The binder covered a largely helical surface of its target, where aromatic and aliphatic side chains lay beside a loop and a scattering of lysines. That target was the Na+-translocating membrane potential-generating system MpsC domain-containing protein from Candidatus Epulonipiscium sp., or possibly one domain of it. Every complex described here was modeled, and every binding outcome was predicted from those models rather than measured.

Target sequence: MKQNKEKLSKIIDEILTYLFSIGATDISVRVQEKEKEFIVHIQSDFALGHEKKIKQMSKFLNVPRQRDMEEYYWNLTGTSHVGKELFVVGIMIDRVEISTEGQQLEIYLYRQK

Starting binder, a 94-residue minibinder: SVEDLYEKIVKALKNGDPEEAMIAIIEFQAEVAEAIFELDDADEETEELEEEKKDLKKILIEAIELVSKNFPVPPFRTELLEHFLYLLNQVDSN

Modelled complex:
Amino acid sequence: MKQNKEKLSKIIDEILTYLFSIGATDISVRVQEKEKEFIVHIQSDFALGHEKKIKQMSKFLNVPRQRDMEEYYWNLTGTSHVGKELFVVGIMIDRVEISTEGQQLEIYLYRQK
Amino acid sequence: SVEDLYEKIVKALKNGDPEEAMIAIIEFQAEVAEAIFELDDADEETEELEEEKKDLKKILIEAIELVSKNFPVPPFRTELLEHFLYLLNQVDSN
Repeated sequence: MKQNKEKLSKIIDEILTYLFSIGATDISVRVQEKEKEFIVHIQSDFALGHEKKIKQMSKFLNVPRQRDMEEYYWNLTGTSHVGKELFVVGIMIDRVEISTEGQQLEIYLYRQK
Repeated sequence: SVEDLYEKIVKALKNGDPEEAMIAIIEFQAEVAEAIFELDDADEETEELEEEKKDLKKILIEAIELVSKNFPVPPFRTELLEHFLYLLNQVDSN
């Protein structure tokens, strides 16, 4: 069925939750379905003093994807089991690009079908 | 802790519950990734920091051996080992 879109929704939800935890007040999300992949483009502000959390987001979102392991865990994202939900997002995506300028954050996420 | 989650993997394997084991493995890997991040974020290299890296490397190697014995076939072996080796390299590249 369309579990890929459900997984993508959970990925976006976890990232939004994280962005709110660093003081985001204005977030835009654009999802594009391409022939072989989904591209998620996120733009957000963030509050001063969260440099460590942004660095941690970059580290966790850059872990290698684990296609077969995601089947055991993707339904459990958002439960309070470890608090490292971005690591779970990281194993579900193929590539991420994160950049900052001032107090603005831009994220591109790539997930192959 | 990393040690607590390692024991959770062991317990799940002992119970013969592969889904529980897979979940515990992901949780263990996430905890290790956080430990690596905190070690990398430290301001100074100290004897205590080096000992923590050594301990983390040791439990990672033990986890690799445990998972290799219990998941000896692809895709689990390939994907899990690649991710464990990624984490091990992250400890060493500091």

The binder met the target with its second and fourth helices. On helix 2, Met22, Ile26, Ala30 and Ala33 lay along the target's Met69, Tyr72, Tyr73, Phe87 and Ile91, while Glu31, Glu38 and Asp41 paired with target lysines. Helix 4 followed the target from Val63 to Tyr72. Each trial mutated the baseline, meaning the best binder so far, and was compared with it.

Trial 1 combined P75A and Y86T on helix 4, and the prediction was that they greatly weakened binding. Pro75 had rested on the target's Asp68, which alanine hardly reached. Tyr86 had covered the target's Val63 and Pro64, whereas threonine kept only Pro64. The binder's His83 also lost its hydrogen bond to the Pro64 backbone. Both side chains shrank, so lost packing was a plausible cause, though their shares could not be separated. Neither was kept.

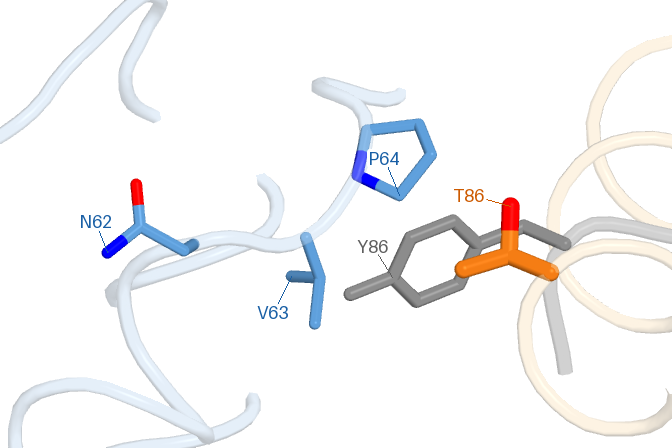
Y86T beside the target's Asn62, Val63 and Pro64, with the old side chain gray, the new one orange and target residues blue. Dashes in these pictures mark polar contacts in a single prediction; only those that persist from model to model count as bonds in the text.

Trial 2 placed E38L and L80E in the binder, with much weaker predicted binding to the target. Glu38 on helix 2 had formed a salt bridge with the target's Lys52, and Leu80 on helix 4 had leaned on the target's Met69. The variant could not be placed reliably on the target, so its contacts were unknown. Removing a charge pair or putting a carboxylate against methionine could each have been costly. Both were dropped.

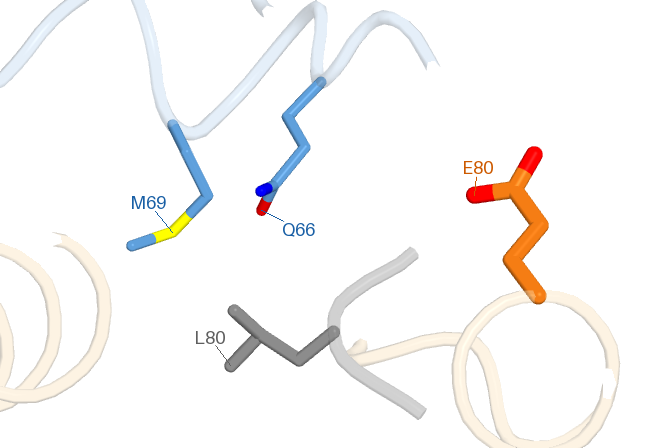
L80E near the target's Gln66 and Met69, with the variant overlaid on the earlier design's pose.

Benchmarked against the baseline, the E82Q and Y86W variant of trial 3 ranked higher for predicted binding. Position 82 on helix 4 had no lasting target contact with either side chain. Trp86 covered the target's Val63 and Pro64 as tyrosine had, presumably offering them a broader nonpolar face, although it was not tested alone. Elsewhere, the binder's Glu34 reached the target's Phe60, and its Asp41 paired with the target's Lys59. Both mutations entered the baseline.

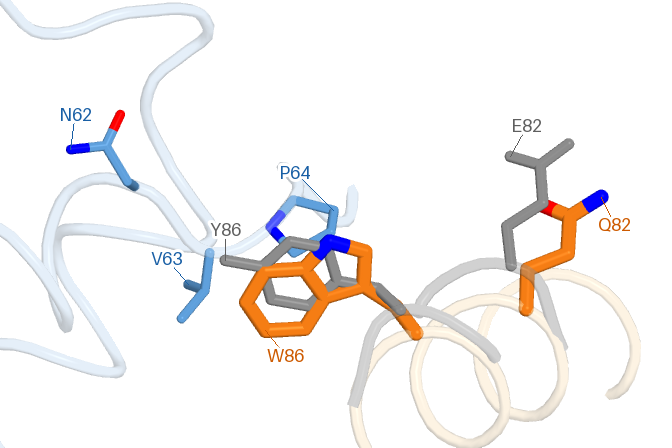
Y86W and E82Q, with the target's Asn62, Val63 and Pro64.

With E34L and D41Q made on helix 2 in trial 4, the model indicated that binding would be compromised. Leu34 touched the target's Phe60 just as glutamate had. Asp41 had engaged the target's Lys52, hydrogen-bonded to Gln56 and formed a salt bridge with Lys59, but neutral glutamine only grazed Lys52. Losing an acid among these lysines looked the likelier cause. The baseline stayed.

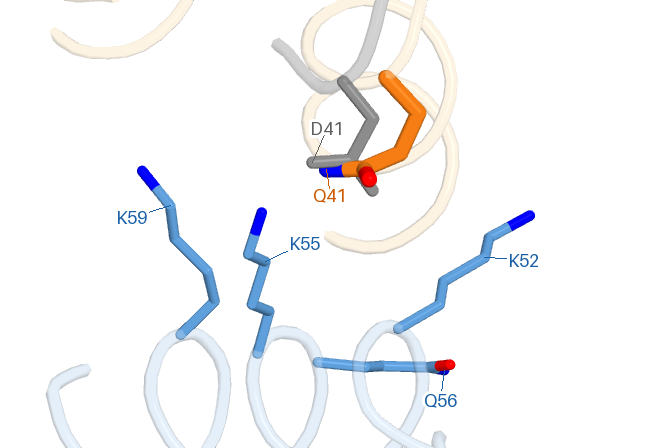
D41Q among the target's Lys52, Lys55, Gln56 and Lys59.

The forecast for trial 5 was that M22D and A33W, both on helix 2, sharply weakened binding. Met22 had packed against the target's Met69 and Tyr72, whereas aspartate merely brushed Tyr72 and Tyr73. Ala33 had touched the target's Phe87, and tryptophan extended that reach to Lys59, Phe60 and Val63, while the binder's Asp41 lost its salt bridge. Either a charge on a nonpolar patch or crowding by the large ring might have outweighed the added contacts. Both were discarded.

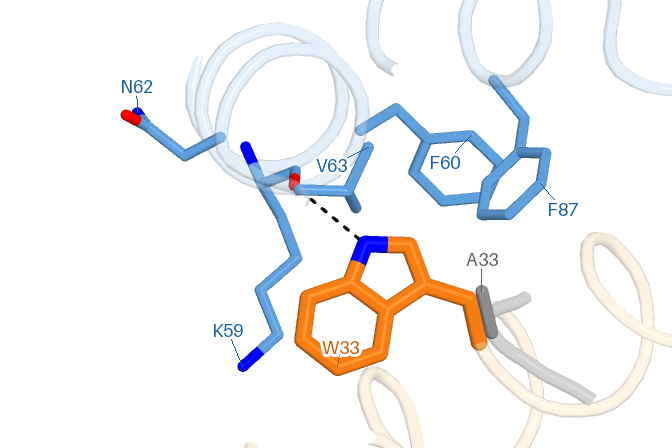
A33W with the target's Lys59, Phe60, Asn62, Val63 and Phe87.

Trial 6 put F76K in the binder, which weakened modeled binding to the target. Phe76 on helix 4 had lain against the target's Asp68, Met69 and Tyr72. Lysine kept the first two and hydrogen-bonded to Tyr72, but formed no salt bridge with Asp68. In this pose, a polar bond apparently did not repay the loss of ring packing, and phenylalanine stayed.

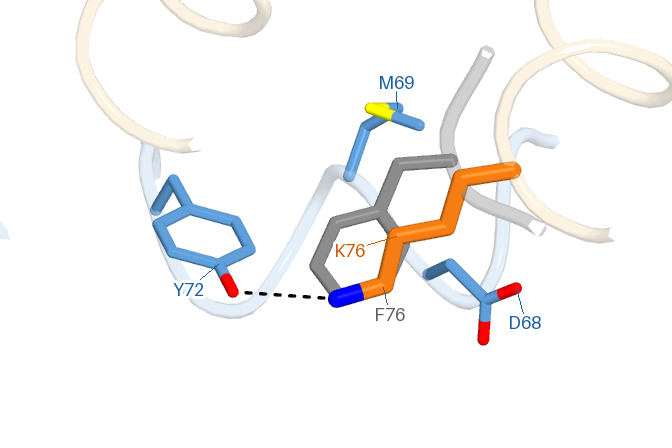
F76K beside the target's Asp68, Met69 and Tyr72.

Set against the baseline, the I26V variant of trial 7 ranked lower for predicted binding. Ile26, on helix 2, had reached the target's Tyr73, Phe87 and Ile91. Valine, one carbon smaller, held the two rings but fell short of Ile91, which suggested that this hydrophobic hollow needed the extra length. Isoleucine was retained.

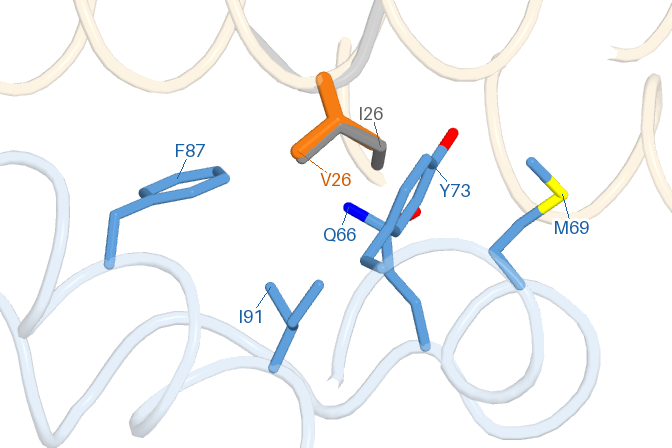
I26V among the target's Gln66, Met69, Tyr73, Phe87 and Ile91.

Once Q29E and E38D were made on helix 2 in trial 8, binding was expected to suffer. Glu29 preserved the glutamine's hydrogen bond to the target's Gln66 and its packing on Phe87. Position 38 only skimmed the target's Gln56, before and after. The binder's Asp40 gained a salt bridge to the target's Lys59, while its Asp41 left Lys52. These contacts did not clearly explain the result, although a charge beside Phe87 may have been unfavorable. Neither mutation was kept.

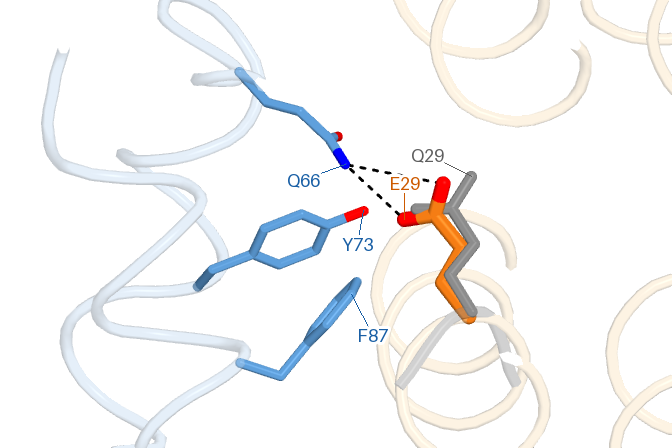
Q29E with the target's Gln66, Tyr73 and Phe87.

In trial 9, the prediction was that W86F weakened binding. Phenylalanine still touched the target's Val63 and Pro64, so the partners were unchanged, but its smaller ring probably covered them less fully. This single mutation supported a preference for tryptophan at this spot on helix 4, and Trp86 stayed.

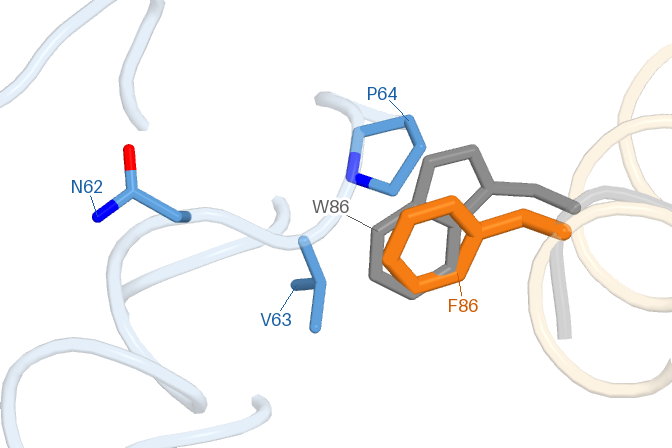
W86F next to the target's Asn62, Val63 and Pro64.

Trial 10 introduced M22I in the binder, strengthening its predicted binding to the target. Isoleucine sat on the target's Met69 and Tyr72, as methionine had, so no new partner explained the gain. A branched, less flexible hydrophobic side chain may have fitted that patch more snugly. M22I joined the baseline.

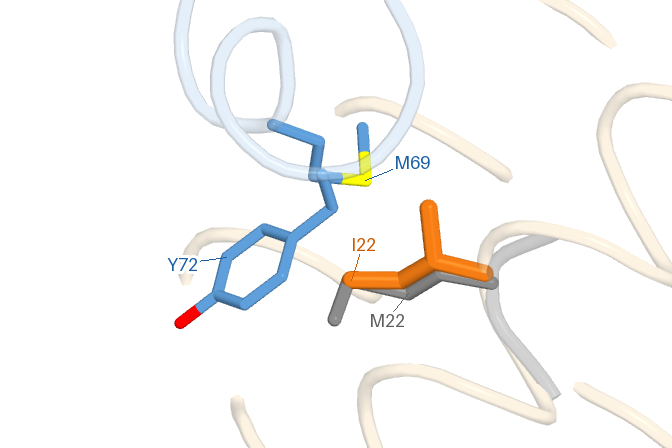
M22I against the target's Met69 and Tyr72.

Compared with the new baseline, the E34L variant of trial 11 ranked about equally for predicted binding. Leucine replaced glutamate against the target's Phe60, and the binder's Asp41 slipped off the target's Lys52. The result pointed to D41Q as the likelier liability in trial 4, although the baseline had since changed at position 22. Glu34 stayed.

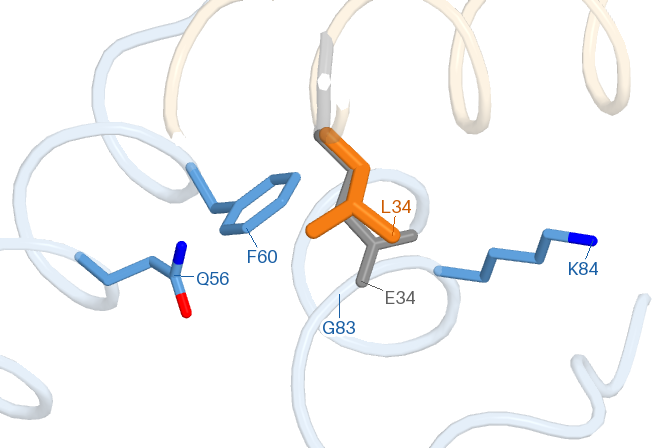
E34L with the target's Gln56, Phe60, Gly83 and Lys84.

With E34Q made in trial 12, modeled binding was essentially untouched. Glutamine also rested on the target's Phe60, and the binder's Asp41 again left the target's Lys52. Acid, amide and hydrocarbon had all served similarly, suggesting that the chemistry of this side chain's tip mattered little in this pose. The mutation was not adopted.

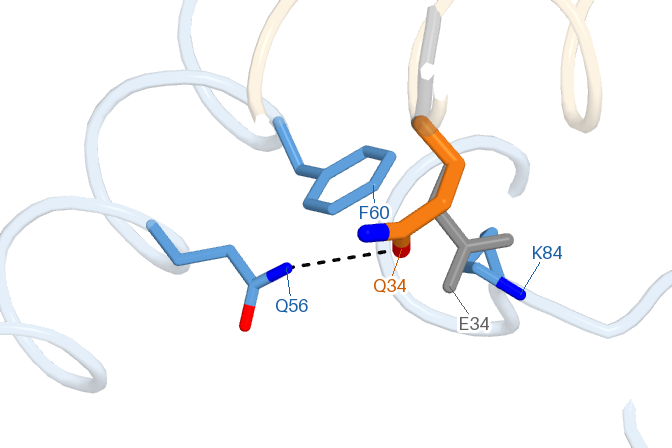
E34Q near the target's Gln56, Phe60 and Lys84.

For trial 13, the estimate was that I23K and F76K together left binding about unchanged. On helix 2, Ile23 had touched the target's Leu76, whereas lysine lay on Tyr72. The binder's Lys76 kept only the target's Met69 from among the phenylalanine's partners. The pose shifted, moving the binder's Ile26 off the target's Ile91 and onto Tyr72 and Leu76. That rearrangement may have offset the cost F76K showed alone. Neither mutation was carried forward.

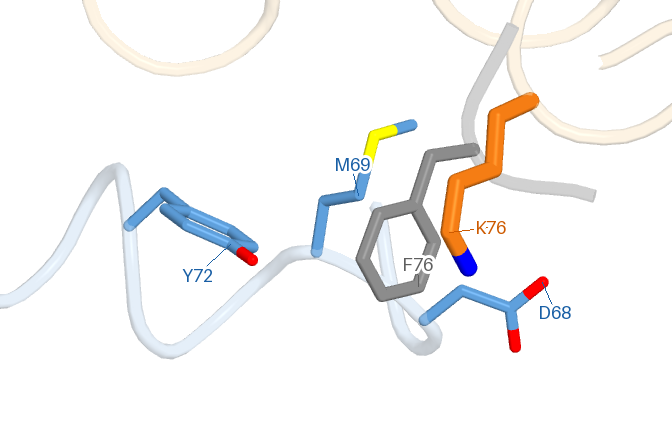
F76K with the target's Asp68, Met69 and Tyr72.

Trial 14 tested I23T in the binder, leaving predicted binding to the target much as it was. Threonine, smaller and more polar but similarly branched, kept the contact with the target's Leu76. The position seemed not to require a large hydrophobic group, and the baseline kept Ile23.

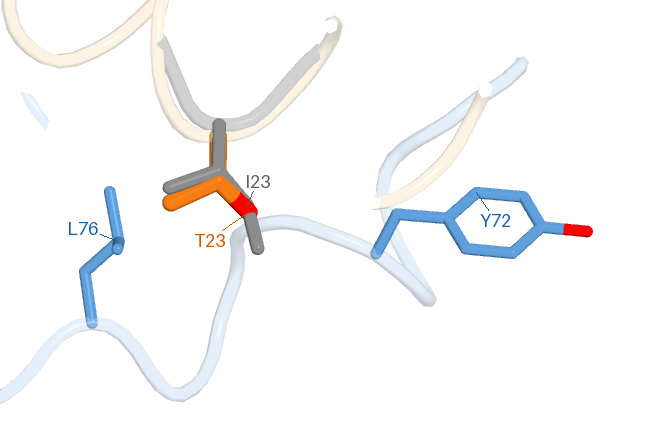
I23T beside the target's Tyr72 and Leu76.

Benchmarked against the baseline, the A30M and H83V variant of trial 15 ranked higher for predicted binding. On helix 2, Ala30 had touched the target's Lys84 and Phe87, and methionine added Leu76 and Val88. On helix 4, Val83 gave up the histidine's hydrogen bonds to the target's Gln66 and Pro64 backbone, and packed against Gln66, Phe87 and Ile91. The binder shifted, with its Ile26 trading the target's Ile91 for Tyr72 and Leu76. Fuller hydrophobic packing around Phe87 probably outweighed the lost bonds, though neither mutation could be credited alone. Both entered the baseline.

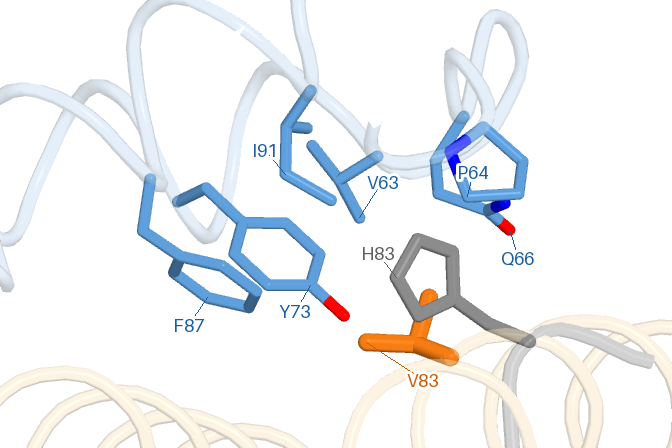
H83V among the target's Val63, Pro64, Gln66, Tyr73, Phe87 and Ile91.

When I26F and V83A were made in trial 16, the expectation was that binding would be compromised. Phe26 kept the target's Tyr73 and reached Val88, but lost Tyr72 and Leu76. Ala83 lost the target's Ile91 and scarcely met Gln66 or Phe87. The binder's Glu27 and Met30 also came off the target's Leu76. An oversized ring, a gap left by alanine, or both could have loosened the packing. Ile26 and Val83 stayed.

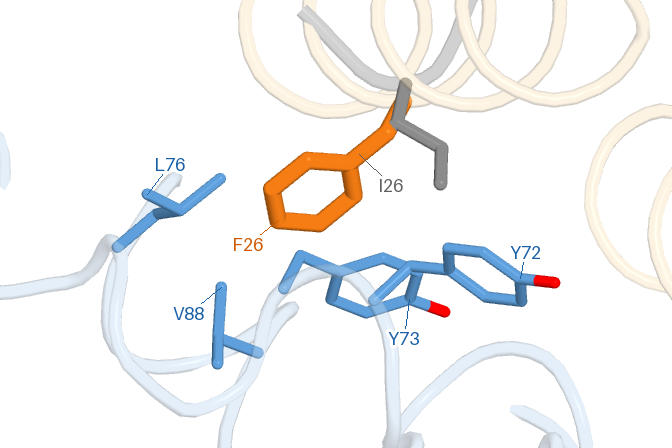
I26F with the target's Tyr72, Tyr73, Leu76 and Val88.

The prediction for trial 17 was that D41L and Q90M left binding roughly unchanged. In the shifted pose, Asp41 had paired with the target's Lys53 and hydrogen-bonded to Gln56, whereas leucine simply rested on Gln56. On helix 4, Met90 kept the glutamine's contacts with the target's Lys59 and added Phe60 and Val63. New packing may have balanced the lost salt bridge, or the acid may have mattered less in this pose. Neither was adopted.

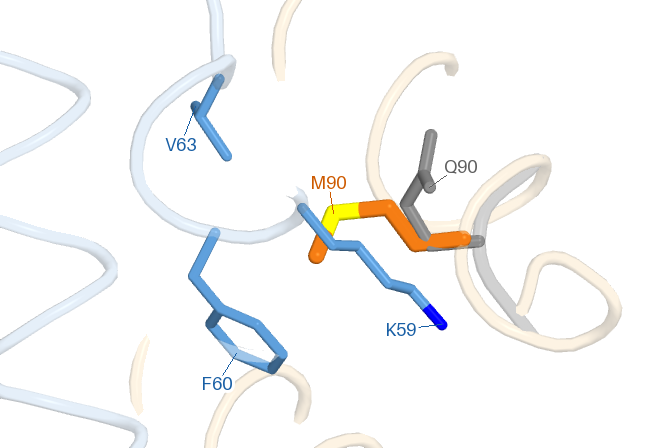
Q90M against the target's Lys59, Phe60 and Val63.

Trial 18 made Q82N in the binder, with predicted binding to the target about the same. Gln82 had by then come to touch the target's Pro64 and hydrogen-bond to Gln66. The shorter asparagine held neither contact, which implied that they contributed little. Gln82 remained.

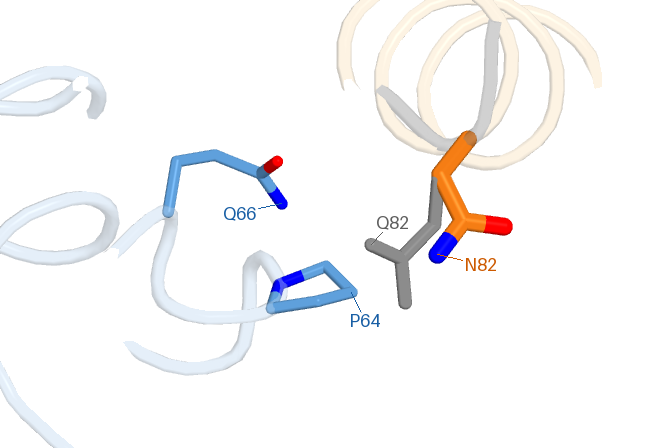
Q82N near the target's Pro64 and Gln66.

The best design overall was the trial 15 variant, carrying M22I, A30M, E82Q, H83V and Y86W. It ranked far above the start for predicted binding, and its interface was modeled with confidence.

Final binder: SVEDLYEKIVKALKNGDPEEAIIAIIEFQMEVAEAIFELDDADEETEELEEEKKDLKKILIEAIELVSKNFPVPPFRTELLQVFLWLLNQVDSN

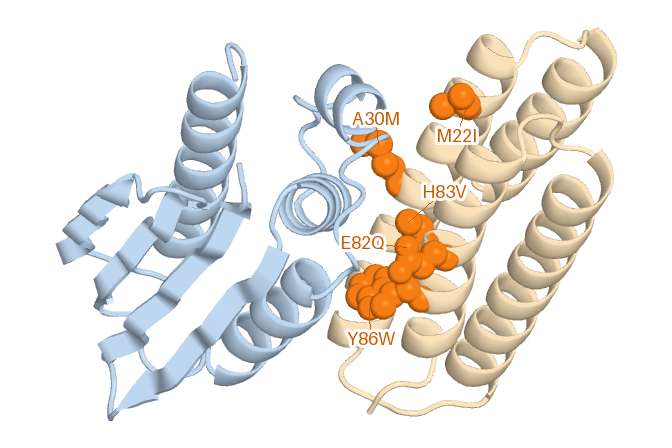
The whole final complex, with the target pale blue, the binder pale orange and the side chains that differ from the start as orange spheres.

The predictions favored a binder that filled the target's hydrophobic surface with closely sized side chains. On helix 2, that meant isoleucine at 22 against the target's Met69 and Tyr72, and isoleucine at 26 against Tyr72, Tyr73 and Leu76. Methionine at 30 and valine at 83 were favored as a pair around the target's Phe87. On helix 4, tryptophan was preferred at 86, over the target's Val63 and Pro64, and the best design kept Phe76 and Leu80 on the target's Met69. Its Glu31, Asp40 and Asp41 met target lysines, although Asp41 could be replaced alongside Q90M. Binder positions 23, 34 and 82 tolerated the alternatives tried.

The predictions argued against smaller side chains at binder positions 26 and 86, and against lysine alone at 76. Evidence from paired mutations was less certain, but it discouraged acids at 22, 29 and 80, large rings at 26 and 33, glutamine at 41, and alanine at 75 and 83. Overall, the models favored well-fitted nonpolar packing over simply adding contacts or hydrogen bonds.